# A helical minibinder for an actinomycete carboxymuconolactone decarboxylase family protein

A surface that mixes exposed charges with hydrophobic side chains poses a chemical problem: a binder has to cover the nonpolar groups while compensating the polar ones for the water they lose. The site considered here, on a carboxymuconolactone decarboxylase family protein from Actinomycetes, is such a surface, spread over helices and loops. All statements about binding are inferred from computed structures, and neither structures nor outcomes are measured.

Target sequence: MTERRMNLSEVTPEVYGAMRELERSIQRELERVGVEPEVYELVKIRTSQLNGCAFCLDMHLADSRRLGIAQQRLDLLPAWREVAVYSERERAALELAEAITLVGESHVDDEVWRRVRGVLSEAEAAALTWAAAGINTWNRLAITSRAQPPERPE

Starting binder, 87 residues: SDEERLRGILEFMGGEFRELLDDGAPLSDLSRVVYEMRFAVENFLEATGSTDPEYIAIRDDLYAAFEASETAEEIAAAIEEILEKYL

The two are predicted to dock like this:
Amino acid sequence: MTERRMNLSEVTPEVYGAMRELERSIQRELERVGVEPEVYELVKIRTSQLNGCAFCLDMHLADSRRLGIAQQRLDLLPAWREVAVYSERERAALELAEAITLVGESHVDDEVWRRVRGVLSEAEAAALTWAAAGINTWNRLAITSRAQPPERPE
Amino acid sequence: SDEERLRGILEFMGGEFRELLDDGAPLSDLSRVVYEMRFAVENFLEATGSTDPEYIAIRDDLYAAFEASETAEEIAAAIEEILEKYL
Repeated sequence: MTERRMNLSEVTPEVYGAMRELERSIQRELERVGVEPEVYELVKIRTSQLNGCAFCLDMHLADSRRLGIAQQRLDLLPAWREVAVYSERERAALELAEAITLVGESHVDDEVWRRVRGVLSEAEAAALTWAAAGINTWNRLAITSRAQPPERPE
Repeated sequence: SDEERLRGILEFMGGEFRELLDDGAPLSDLSRVVYEMRFAVENFLEATGSTDPEYIAIRDDLYAAFEASETAEEIAAAIEEILEKYL
């Protein structure tokens, strides 16, 4: 389970660099259309939970704590539908990201799309579509390479 | 050698860090690179079994920079200091 694999940034530096450039473009687009940094962090965490990417999950949780996202909102994220601690915008972003992550289940059906567009503009939904796809890509790269988070002291 | 490989990786990632900084990238982009640099050092330590205190210090300093920095300026200063001290 724990044997390390290749470091993709070393073995495929140009492709990895292109992926970093895409990530920067996605972040600029999110900013341009007004999607809050906190929303993006919640999307990254939830997607990483669904895909089981420990490396990405650990990193995004650290980023979220740095942004001051309340611990309860991080802890309850797997049950976000059940609690009222997320805004309508956060819920729409999470629903879209889950549907994109689980694309084989619903193909992001018209019901999901209608609900998302009831809250988010077309520009916001487009940026978040890229964001969800990008995070799914990062998750797959980290999982495939067996990237490991640090062991954190208490 | 494994040490030459690690040094090459860190130099490459340091270059990427500087490009992001010059482009005005947000803290999250900069800190991601630092998080990955720490992983590269950790991977080297585990793969070789090295207990060299210099590489241990590099890993620990990179992680501390990732955890403690609250601005792009702070993480940039921390990384520059680490690179100058060890590389």

Each step mutates the current lead, meaning the best design so far, and is compared with it.

## Helices 1 and 2 and the target's charged surface

Step 1 combines D29E and E36D in binder helix 2. D29 hydrogen-bonds to target Q27 near target E23, while E36 packs against and hydrogen-bonds to target Y16 and forms a salt bridge with target R20. With both mutations, the complex is predicted to be less stable, so the starting design remains the lead. The variant cannot be placed reliably on the target. Both charges are conserved, which suggests that carboxylate reach matters, but neither mutation can be blamed alone.

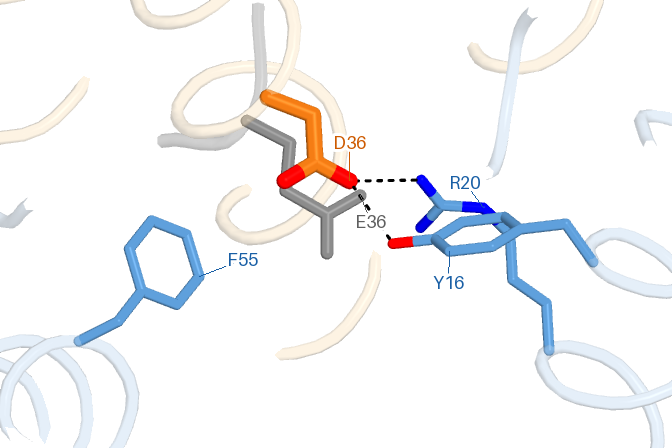
E36D near target Y16, R20 and F55, with the old side chain in gray, the new one in orange and target residues in blue. These views use one predicted model apiece and draw its polar contacts as dashes; the discussion ignores those that don't recur across predictions.

Step 2 pairs E19K in helix 1 with R32D in helix 2. Binder E19 has no consistent partner, and R32 lies against target M59 and W138. According to the prediction, this variant binds better than the current lead, and both mutations are carried forward. K19 touches target R24 and D32 keeps the contact with target M59, while binder F12 and M13 gain packing against target Y16. K19 and D32 each sit near a like charge (target R24 and D63), so the added packing may outweigh some repulsion. Their separate contributions are unresolved.

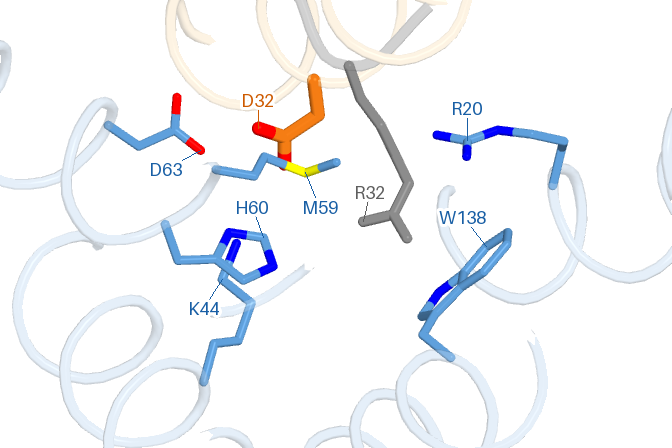
R32D among target R20, K44, M59, H60, D63 and W138.

Step 3 makes L20A in helix 1, where the leucine rests on target R24. The modelled interface is likely better than that of the current lead, and A20 is kept. The alanine only grazes R24. Binder P26 now meets target Q27, and the salt bridge to target R20 passes from binder E36 to D29. Removing bulk may let this end of the binder settle differently.

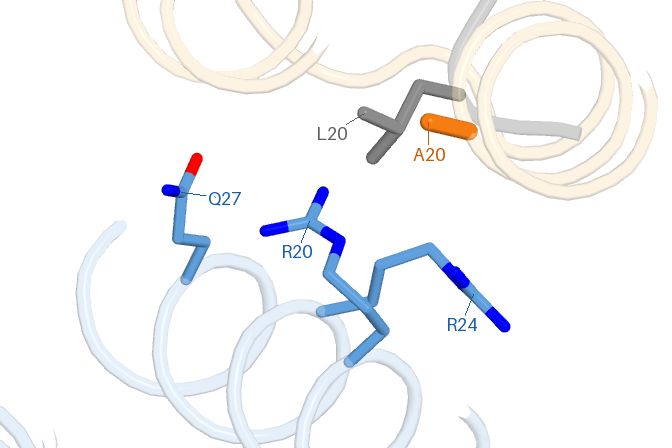
L20A beside target R20, R24 and Q27.

Step 4 introduces A47Y in helix 2, at an alanine with no persistent target contact. With A47Y installed, the design is expected to be a roughly equivalent binder, and the lead is unchanged. Y47 lies against target R4, and binder Y63 gains packing against target R152. Extra contact with these flexible side chains apparently adds little.

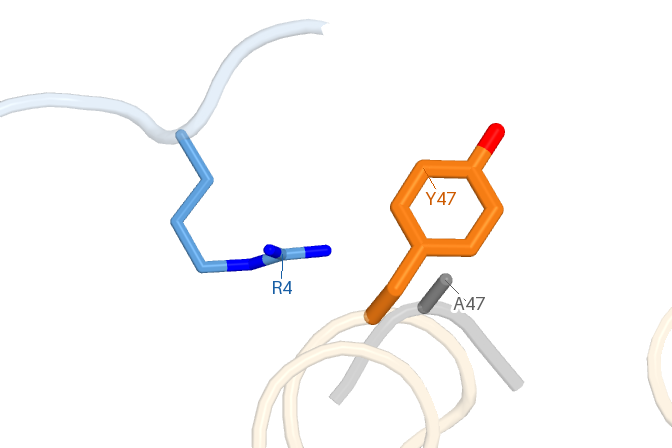
A47Y beside target R4.

## Around target P150 and A62

Step 5 makes Y63L in helix 3, where the tyrosine contacts target P150 and hydrogen-bonds to target R152. The resulting complex is predicted to be more stable, and L63 joins the lead. Leucine retains the proline contact without the hydrogen bond, while binder R38 regains a hydrogen bond to the backbone of target Q148. A smaller nonpolar group may let this target loop fit more closely.

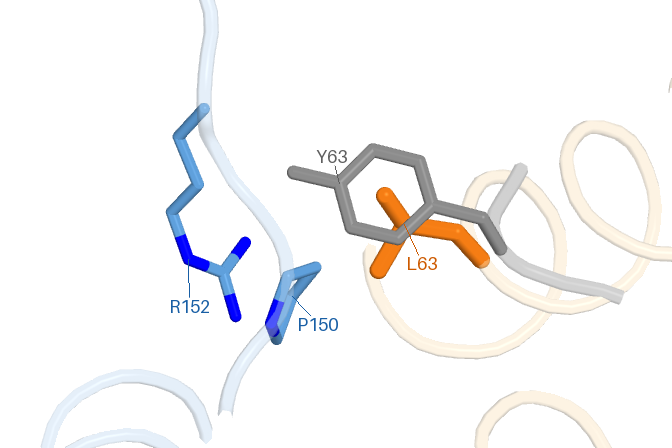
Y63L with target P150 and R152.

Step 6 tests R38A in helix 2. Besides bonding to the target Q148 backbone, this arginine leans on target P150. The prediction has the variant binding worse than the current lead, so R38 stays. A38 scarcely reaches the proline, although binder E42 now contacts it. The loss of both packing and a hydrogen-bond donor is the probable cost.

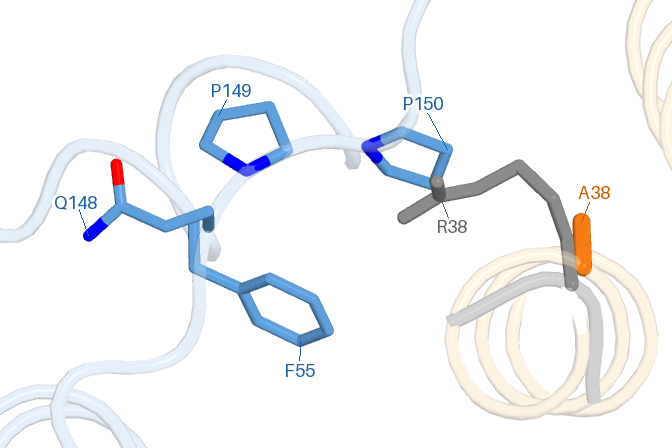
R38A facing target F55, Q148, P149 and P150.

Step 7 places F66R in helix 3. The phenylalanine ring touches target A62, and its backbone hydrogen-bonds to target R66. The computed interface is likely worse than that of the current lead, and the mutation is dropped. The new arginine keeps the backbone bond, forms a salt bridge with target D63 and bonds to the backbone of target M59, but it also approaches target R66. Repulsion and the cost of desolvating a charge plausibly exceed the gains.

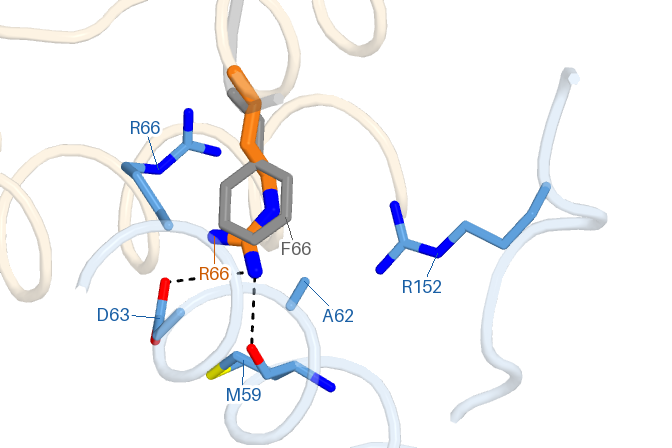
F66R among target M59, A62, D63 and R66.

## The surface near target Y16 and F55

Step 8 makes M13Y in helix 1, replacing a methionine that sits against target Y16. The predicted complex is about as stable as before, and M13 is retained. Y13 preserves that contact and adds packing and a hydrogen bond with target S9. The new bond may merely replace one to water.

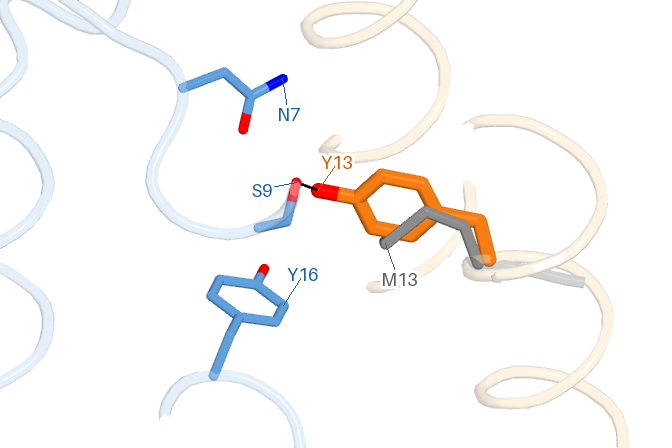
M13Y near target N7, S9 and Y16.

Step 9 introduces Y35W in helix 2. The tyrosine nestles among target F55, D58, M59 and P150 and hydrogen-bonds to D58. According to the prediction, the variant binds far worse than the current lead, which keeps Y35. W35 touches target M59, P150 and R152 but loses F55 and D58. Despite some new packing elsewhere, binder E36, R38 and N43 lose contacts with target F55, Q148 and R4, respectively. The larger indole, lacking a hydroxyl, probably fits poorly and displaces helix 2.

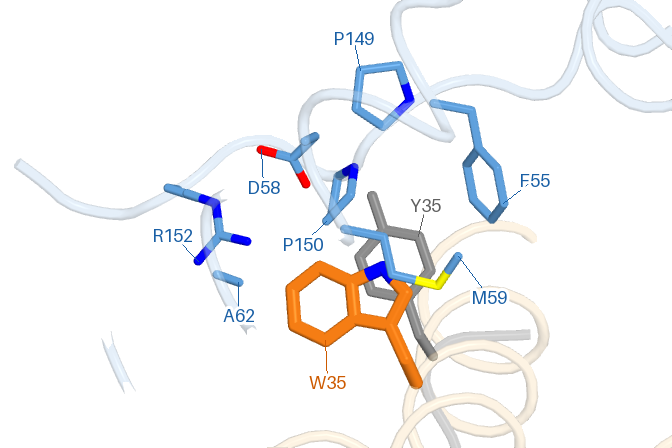
Y35W among target F55, D58, M59, P150 and R152.

Step 10 makes E16Y in helix 1, where the glutamate lies along target R20 and forms a salt bridge with target R24. The modelled interface is likely poorer than that of the current lead, so E16 remains. The tyrosine still contacts R20, but the salt bridge is gone. New packing by binder A20 and E36 seems not to compensate for removing an acid between target arginines, especially with binder K19 close to target R24.

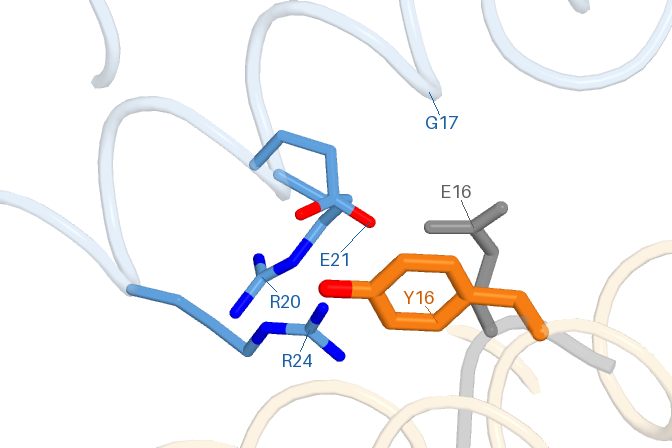
E16Y facing target G17, R20, E21 and R24.

## Along helix 2

Step 11 tests S31E, at a binder serine that hydrogen-bonds to target D63 and R66. With S31E installed, the design is expected to be an inferior binder and is set aside. E31 forms a salt bridge with R66 but brings its charge near D63, and binder R38 loses its bond to target Q148. A small neutral hydroxyl probably suits these adjacent opposite charges better than a carboxylate does.

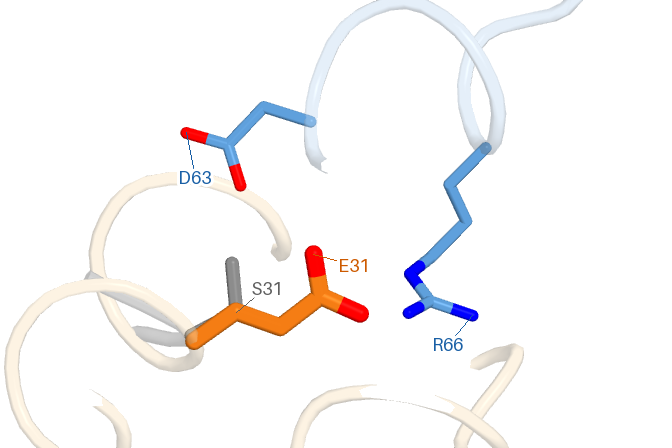
S31E beside target D63 and R66.

Step 12 makes L27Y, where the binder leucine only brushes target R66. Once the binder acquires this tyrosine, the complex is predicted to be less stable, and L27 stays. Y27 packs more fully against R66, while binder E16 loses its packing with target R20. The ring may shift the binder, although the contacts give no clear explanation.

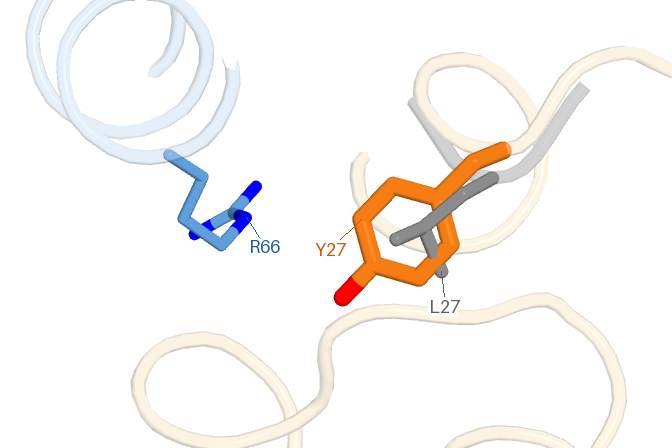
L27Y beside target R66.

Step 13 introduces E42Y at a binder position with no regular target partner. The variant is predicted to bind far worse than the current lead and is not kept. No dependable bound arrangement emerges, so contacts cannot explain the loss. Position 42 lies near target P150, and an aromatic ring might crowd that loop.

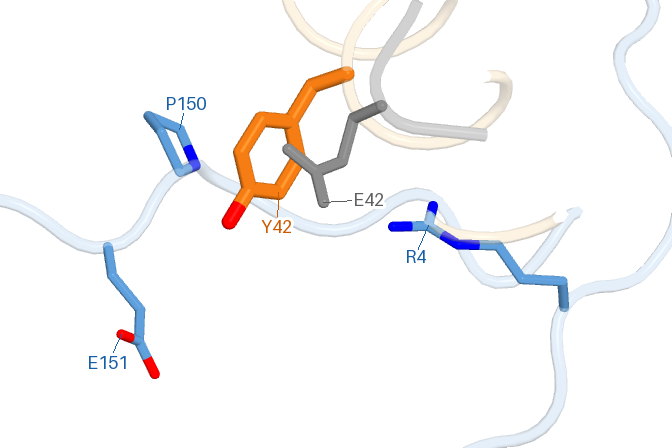
E42Y laid onto the earlier design's pose, with target R4, P150 and E151.

Step 14 makes D32V, at the binder aspartate that touches target M59 close to target D63. The computed interface is likely worse than that of the current lead, so D32 is retained. Valine keeps the M59 contact and removes the like-charge pairing, and binder E36 gains packing against target Y16, none of which accounts for the decline. Aspartate may benefit from longer-range attraction to basic target residues such as R20 and K44, which would also fit step 2.

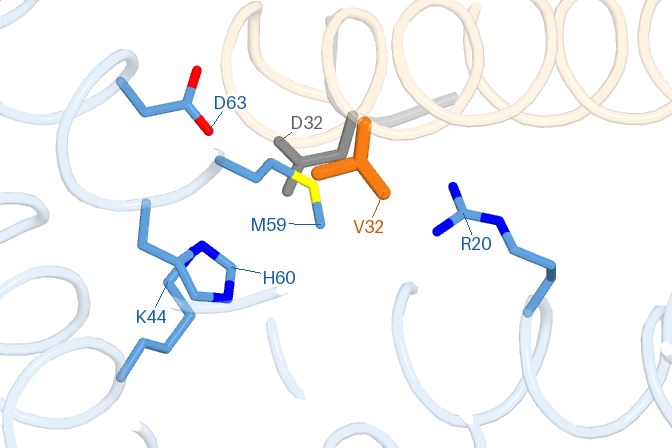
D32V among target R20, K44, M59, H60 and D63.

Step 15 combines S28Q and N43W. Binder S28 rests against target D63, and N43 both packs against and hydrogen-bonds to target R4. With the pair installed, the design is expected to be a greatly inferior binder, and neither mutation is adopted. Its position on the target is uncertain. Both mutations enlarge small polar residues already touching the target, so crowding is plausible at either site.

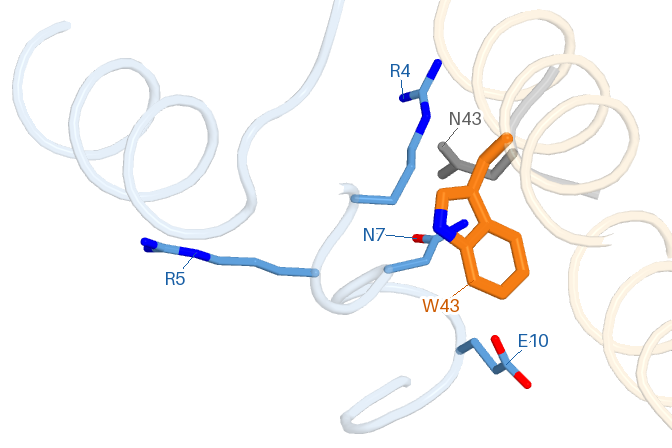
N43W laid onto the earlier design's pose, with target R4, R5, N7 and E10.

## The flanks at target R66 and R4

Step 16 makes F66M in helix 3, replacing the ring that contacts target A62. The complex is predicted to be about as stable as before, and the lead keeps F66. M66 maintains the backbone hydrogen bond to target R66 without the A62 contact. Binder Y35 gains a bond to the target F55 backbone, and binder S31 loses its bond to target D63. Read with step 7, this suggests that an uncharged, nonpolar side chain matters more here than aromaticity.

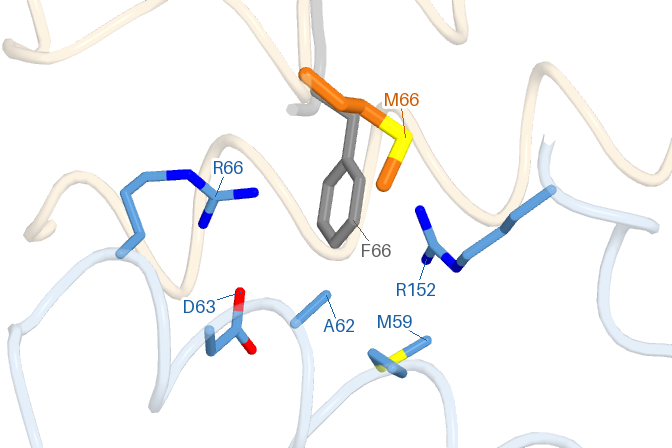
F66M among target M59, A62, D63 and R66.

Step 17 reverses a charge in helix 2 with E46K. In the current lead, the glutamate has no lasting target contact. According to the prediction, the variant binds much as the lead does, and E46 stays. K46 also finds no partner, probably because this position faces mostly solvent.

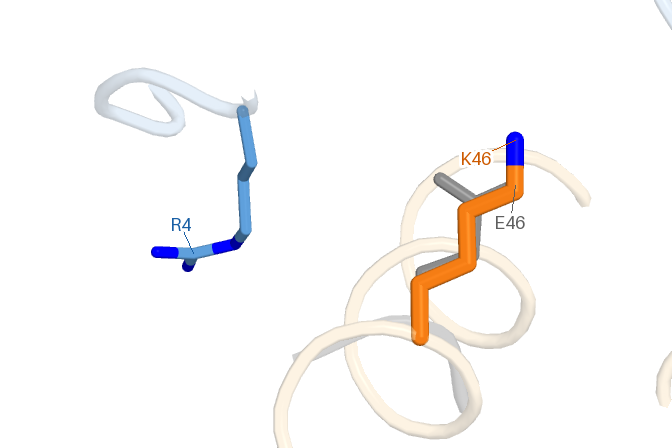
E46K near target R4.

Step 18 makes A47D, at the helix 2 alanine that does not consistently reach the target. The modelled interface is likely far better than that of the current lead, and D47 is adopted. It packs against target R4 and forms a salt bridge with it. Binder F39 and N43 gain contact with target N7, and binder E36 with target M59, while binder S31 gives up its bond to target D63. Because tyrosine at position 47 also touches R4 without benefit, charge pairing is the likely source of the gain.

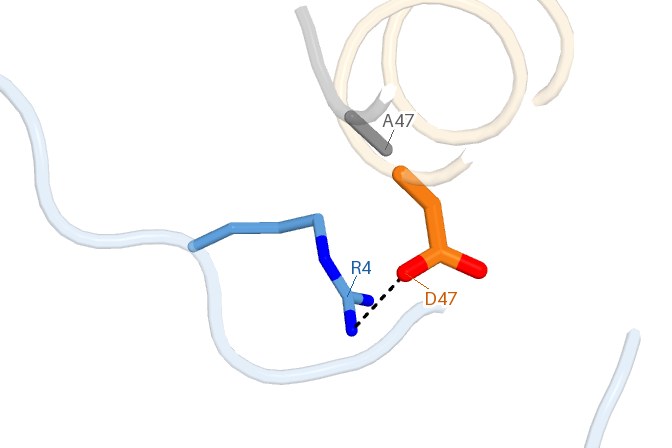
A47D beside target R4.

## The assembled interface

The best design overall carries E19K, L20A, R32D, A47D and Y63L. It is predicted to bind far better than the starting design, with a confidently modelled interface.

Final binder sequence: SDEERLRGILEFMGGEFRKALDDGAPLSDLSDVVYEMRFAVENFLEDTGSTDPEYIAIRDDLLAAFEASETAEEIAAAIEEILEKYL

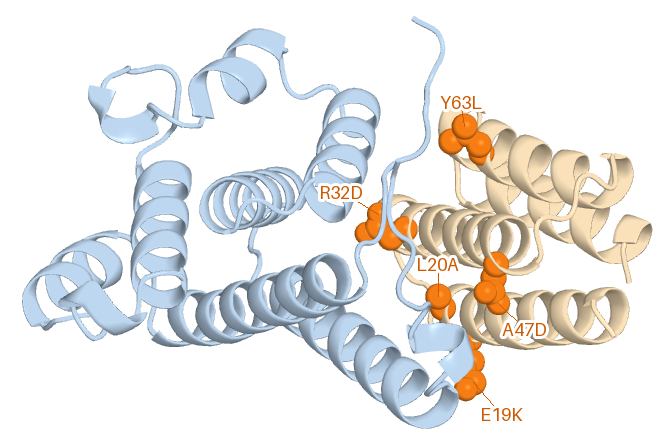
The final complex, with the target in pale blue, the binder in pale orange and side chains that differ from the start as orange spheres.

The predictions favor a hydrophobic centre with matched charges around it. On the binder, Y35 covers target F55, M59 and P150 while bonding to target D58, and F39 extends that patch. Leucine at 63 and arginine at 38 suit target P150, although the R38 bond to target Q148 is not evident in the final model. Binder F12 and M13 cover target Y16. Acids are favored at binder position 16, opposite target R20 and R24, at 47, opposite target R4, and at 32. Position 20 does better with alanine than leucine, 31 with serine than glutamate, and 66 accepts phenylalanine or methionine.

The predictions disfavor tryptophan at binder position 35, tyrosine at 16, 27 or 42, truncation of R38, and the pairs D29E with E36D and S28Q with N43W. They also argue against the charges tried at 31 and 66, where a salt bridge to either target D63 or R66 brings a like charge close to the other.